# Designing a minibinder for a HIT family protein

The target is a HIT family protein from an Erysipelotrichia bacterium.

Target sequence: MCVFCSIIKGDIPTNLVYEDDVVIAILDISQATKGHTLVIPKKHYVNIYDVEEETLKHMIAVCKKMAILLTDRLNADGCNIVSNNNEAAGQAVGHIHFHVIPRYVGDDYYIRGQVHDYDLKEILAKITK

Starting binder: SNGDRREVARLVKESAEIAKASPEKAYLFKIGEYTIREALKEGDPAEALRQAKNILRLLKMGQ

Predicted structure:
């Protein structure tokens, strides 16, 4: 059972923002910020590693539409677009989706990372061969 | 009705226990909680009961 497939089939009610032949955009139930939206392809792929490239391109185009719409309608000051791929990155639902998260000056949504002294030449050599 | 509301409460308790099994089931349960709450706000306990049964059914399908 996939929760997003069930939503797309109409078995679970949702708050629909946008729909076309390839994707839907719905409000995320958690609302990390006001207007937090998910862009979800109708066809089931697990995450970025198995999605077909044309579907992926369309998803990002819709994320752009949502970012503009949410900024205009909710007076957002910025926007994050996030893809969580695998458990280590916090993927909870095994159906690819992009988060479109409107940001507001002073909001409580937090993205952080720490700085490390990794050897960049060593890393580059591993990535490029 | 009061009977519908009591049965909703029972079904939600059962769904909450199943939802502990995975992050995806927890997310489905959150959707269910929202949907049920909205139906009760609208004064429609029969719809709340239908949604409570639907969410439990979907949670059990993944077992």

All structures and outcomes here are computed predictions, not laboratory measurements.

## The face toward the target's N-terminus

Does changing binder glutamate 24 to leucine and leucine 58 to phenylalanine improve or worsen predicted binding?

Result: It worsens it. In helix 2, Glu24 hydrogen-bonds to the backbone of target Val3, which leucine's side chain cannot do. In helix 3, Phe58 keeps target Ile12 and adds Val3 and Ser6. The lost bond may outweigh that packing, but neither replacement is isolated.

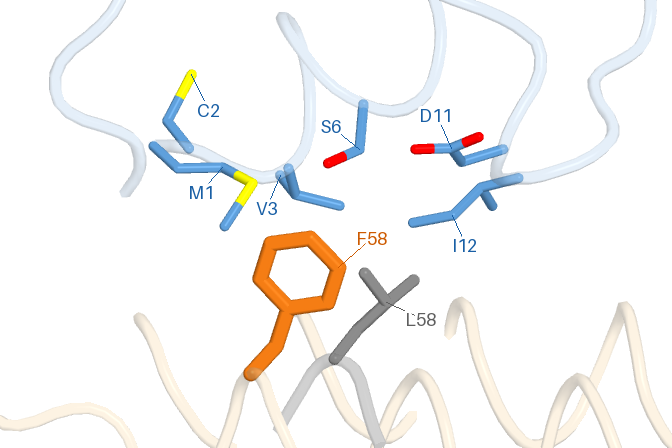
Leucine 58 to phenylalanine near target Val3, Ser6 and Ile12, with the old side chain gray, the new orange and target residues blue. The close-ups each come from a single predicted structure, whose polar contacts are dashed; only those that persist from model to model count as bonds in the text.

Does the glutamate 24 to glutamine design show enhanced predicted affinity over the incumbent, the best design so far?

Result: No, diminished. Gln24 trades the hydrogen bond and the packing on target Val3 and Val93 for contact with Ala92. Glutamine matches glutamate's length, so the negative charge probably matters.

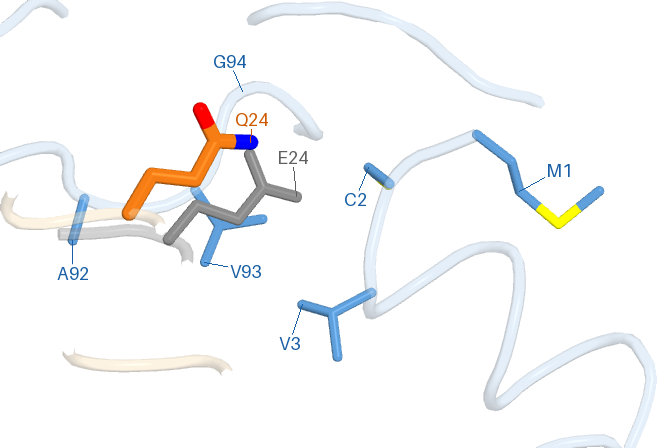
Glutamate 24 to glutamine near target Val3, Ala92 and Val93.

For predicted binding, is leucine 28 to valine with tyrosine 34 to methionine an upgrade or a downgrade?

Result: Neither; a sideways move. Position 28 swaps target Met1 and Ile12 for Val3, while Met34 rests on target Ile29 as tyrosine does. Binder Glu24 loses its hydrogen bond, though a new one from binder Gln51 to the target's Asp11 backbone may compensate. The incumbent stays.

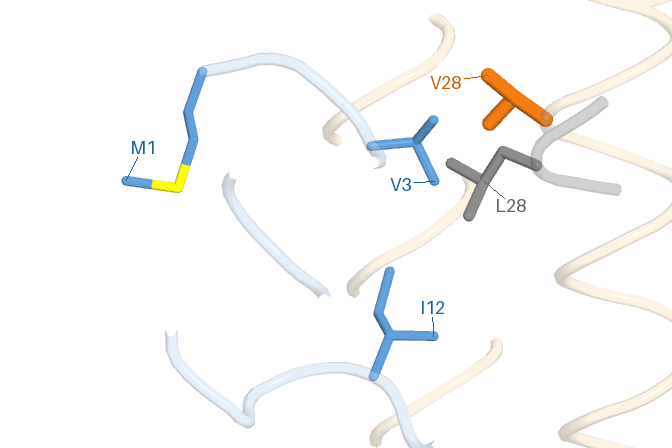
Leucine 28 to valine near target Met1, Val3 and Ile12.

After changing leucine 28 to tyrosine, how well is the binder expected to bind?

Result: Probably less well than before. Tyr28 leaves target Met1 and Ile12 and hydrogen-bonds to the Val3 backbone, while binder Glu24 loses its hold there. The bulky ring seems to displace a useful interaction.

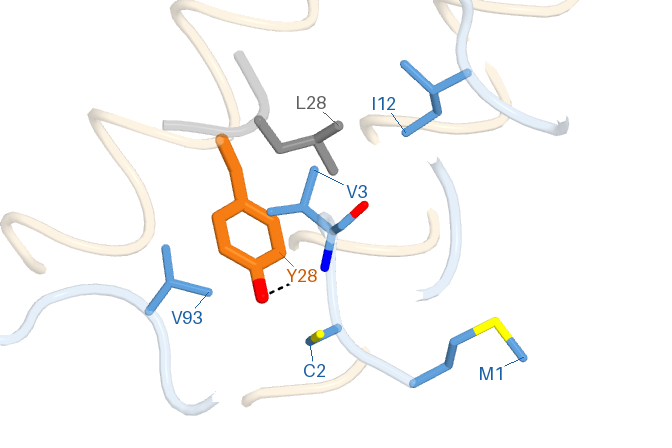
Leucine 28 to tyrosine near target Met1, Val3 and Ile12.

Does leucine 58 to isoleucine with methionine 61 to glutamate improve or worsen modelled binding?

Result: It improves it, and both replacements carry forward. Ile58 keeps target Ile12 and adds Met1, which binder Lys25 now also touches. Position 61 has no steady target contact either way. Isoleucine's branching may suit this hydrophobic patch, but the credit belongs to the pair.

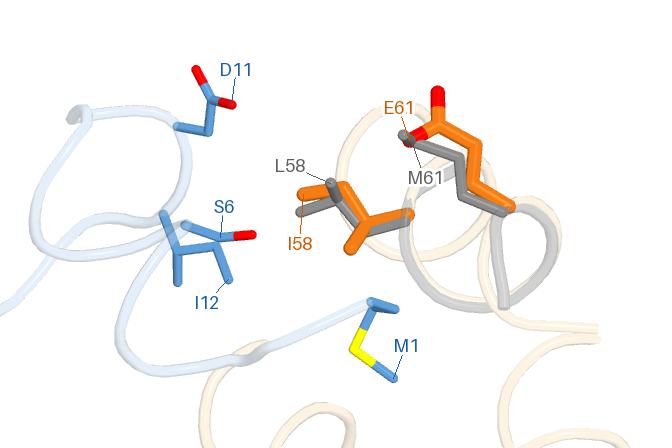
Leucine 58 to isoleucine and methionine 61 to glutamate, with target Met1 and Ile12.

Does the leucine 28 to proline design show enhanced predicted affinity over the incumbent?

Result: No, diminished. Position 28 moves from target Ile12 to Val3, the binder shifts, and its Glu24 loses the hydrogen bond. Proline lacks a backbone amide hydrogen and may distort helix 2.

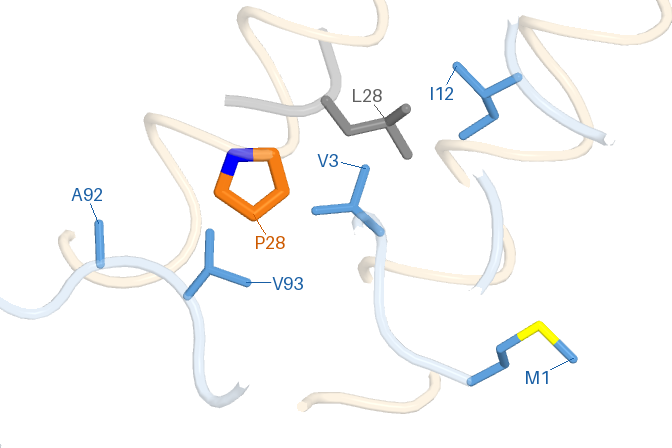
Leucine 28 to proline near target Val3 and Ile12.

## Around target Pro13 and Ile29

Is glutamine 51 to lysine a predicted upgrade or downgrade?

Result: A downgrade. Gln51, in helix 3, lies against target Pro13, whereas lysine finds no lasting partner. A flexible, charged side chain may prefer solvent to that nonpolar ring.

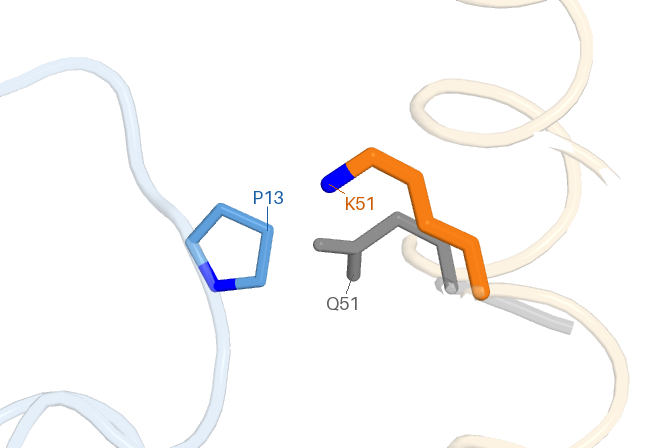
Glutamine 51 to lysine near target Pro13.

After changing tyrosine 27 to glycine, how well is the binder expected to bind?

Result: Probably far less well. Tyr27, in helix 2, nestles among target Val3, Phe4, Asp28, Ile29 and Val93; with glycine, the binder cannot be placed reliably. Losing the ring presumably empties this site, and glycine may also loosen the helix.

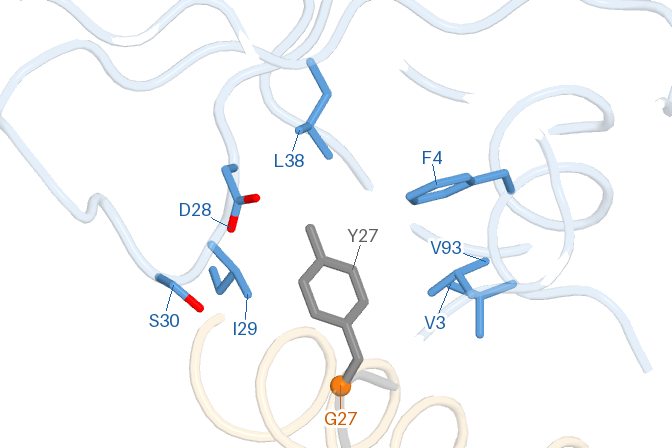
Tyrosine 27 to glycine, laid onto the earlier pose, with target Val3, Phe4, Asp28, Ile29 and Val93.

Does tyrosine 27 to isoleucine improve or worsen predicted binding?

Result: It worsens it. Ile27 only grazes target Ala92 and Val93, and binder Lys30 loses target Ile29. Hydrophobicity alone seems insufficient without the ring's reach and breadth.

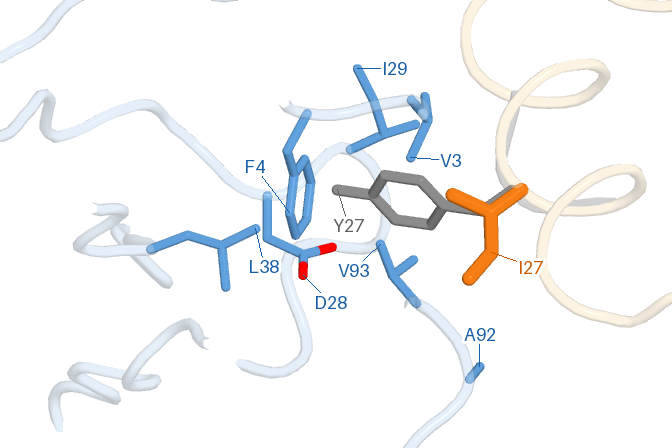
Tyrosine 27 to isoleucine near target Phe4, Ile29, Ala92 and Val93.

Does threonine 35 to alanine with isoleucine 58 to leucine give enhanced predicted affinity?

Result: No, diminished. In helix 2, Ala35 scarcely reaches target Pro13, which threonine covers. Leu58 retains target Ile12, but both it and binder Lys25 lose Met1. Either replacement could be responsible.

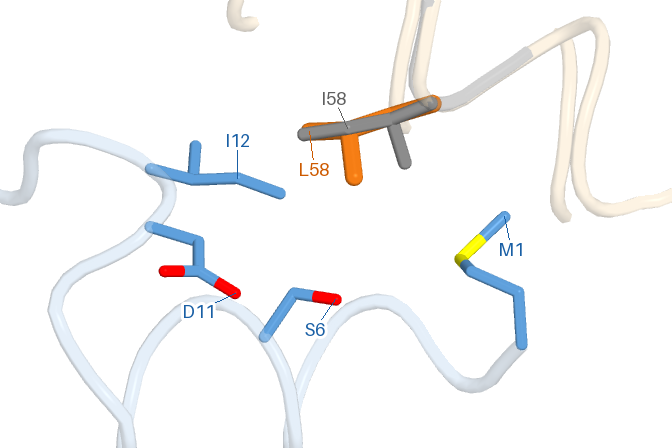
Isoleucine 58 to leucine near target Met1 and Ile12.

Is isoleucine 31 to valine a predicted upgrade or downgrade?

Result: A downgrade. Val31 still meets target Ile29, but binder Glu24 loses target Val3 and binder Lys25 loses Met1. The smaller side chain may change how helix 2 sits.

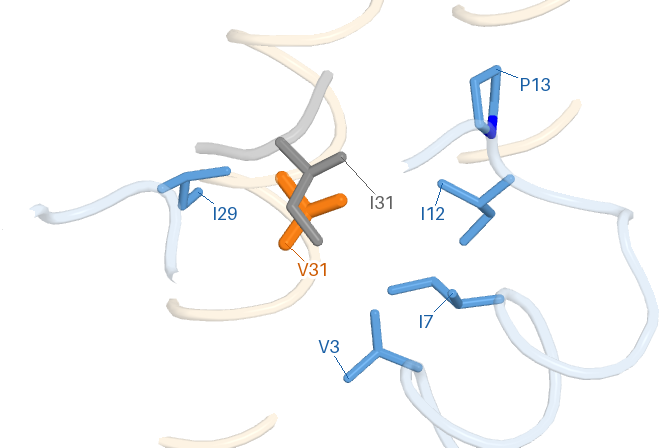
Isoleucine 31 to valine near target Val3, Ile12 and Ile29.

## Helix 2 and its surroundings

After changing glutamate 24 to threonine, how well is the binder expected to bind?

Result: Probably less well than before. Thr24 touches target Ala92 instead of Val3 and Val93, and the hydrogen bond disappears. The binder shifts, and its Tyr27 leaves target Phe4. Short, neutral threonine apparently cannot anchor this end.

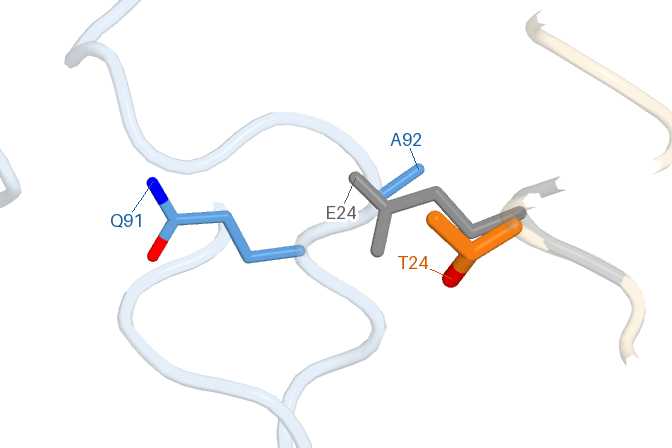
Glutamate 24 to threonine, with the old binder laid onto the new pose, near target Gln91 and Ala92.

Does glutamate 24 to aspartate improve or worsen modelled binding?

Result: It worsens it greatly. Asp24 merely brushes target Val3, Val93 and their neighbours, without the hydrogen bond, and binder Ile31 loses target Ile29. Aspartate keeps the charge but is a carbon shorter, so reach probably matters too.

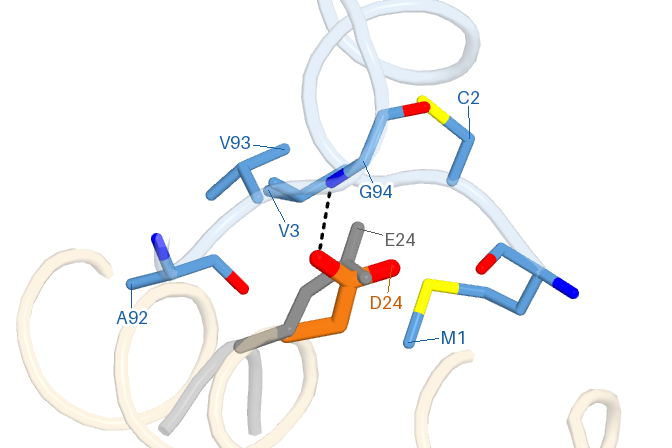
Glutamate 24 to aspartate near target Met1, Val3, Ala92 and Val93.

Does the serine 15 to methionine design show enhanced predicted affinity over the incumbent?

Result: Yes, enhanced, and Met15 is kept. Neither residue at this helix 1 position makes steady target contact, yet binder Ile55 gains target Ile12 and binder Ile58 gains Asp11. Methionine may act indirectly by firming up the binder's fold.

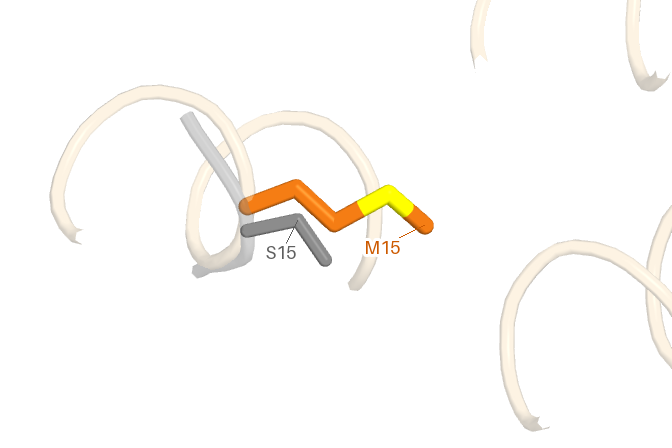
Serine 15 to methionine, with no target residue close enough to draw.

Is lysine 25 to leucine a predicted upgrade or downgrade?

Result: An upgrade, and this design becomes the incumbent. Lys25 lies against target Met1, while leucine only skims it, and binder Tyr27 loses target Val3. These contacts do not explain the gain.

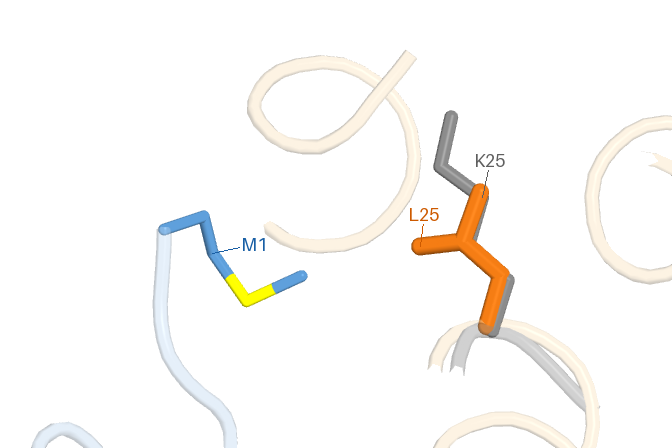
Lysine 25 to leucine near target Met1.

After changing lysine 30 to leucine, how well is the binder expected to bind?

Result: Probably about as well as before, so Lys30 stays. Both side chains touch target Ile29, suggesting that lysine's carbon chain serves as well as leucine.

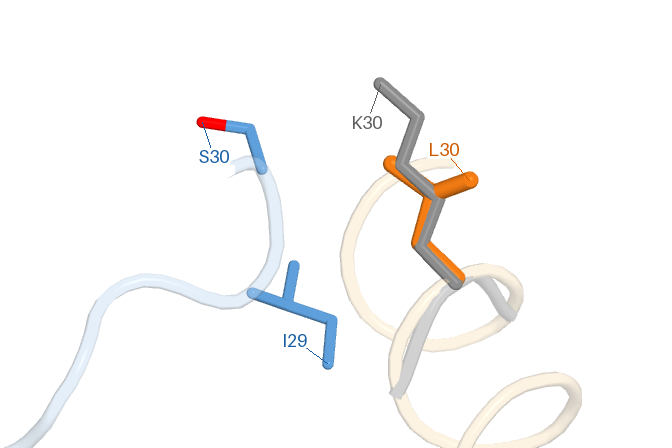
Lysine 30 to leucine near target Ile29 and Ser30.

Does glutamate 24 to arginine with isoleucine 31 to methionine improve or worsen predicted binding?

Result: It worsens it greatly, leaving no dependable placement. The incumbent's Glu24 bonds to target Val3, and its Ile31 spans target Ile12 and Ile29. Reversing the charge at 24 is a plausible cause, but methionine's part cannot be separated.

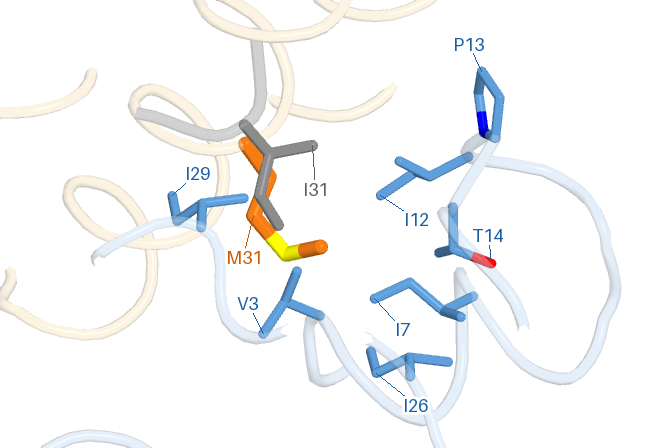
Isoleucine 31 to methionine near target Ile12 and Ile29.

## What the target wants

The best design carries serine 15 to methionine, lysine 25 to leucine, leucine 58 to isoleucine and methionine 61 to glutamate. It is predicted to bind far better than the starting binder, with a confidently modelled interface.

Final binder: SNGDRREVARLVKEMAEIAKASPELAYLFKIGEYTIREALKEGDPAEALRQAKNILRILKEGQ

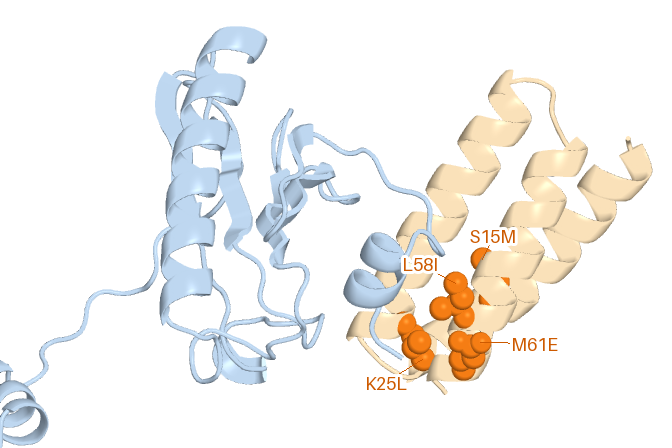
The final complex, with the target pale blue, the binder pale orange and changed side chains as orange spheres.

The predictions favor glutamate at binder position 24, apparently for both its length and its charge, bonding to the target's Val3 backbone. They also favor tyrosine's broad ring at 27, against target Phe4, Asp28, Ile29 and Val93.

Around target Ile12, they favor aliphatic side chains: binder Leu28, Ile31, Ile55 and Ile58. Binder Thr35 covers target Pro13, and binder Asn54 bonds to the target's Asp11 backbone. Position 30 accepts lysine or leucine, while Met15 and Leu25 help with little or no direct contact.

The predictions argue against shortening or neutralizing Glu24, removing the ring at 27, placing tyrosine or proline at 28, trimming Ile31 to valine, and putting lysine at 51.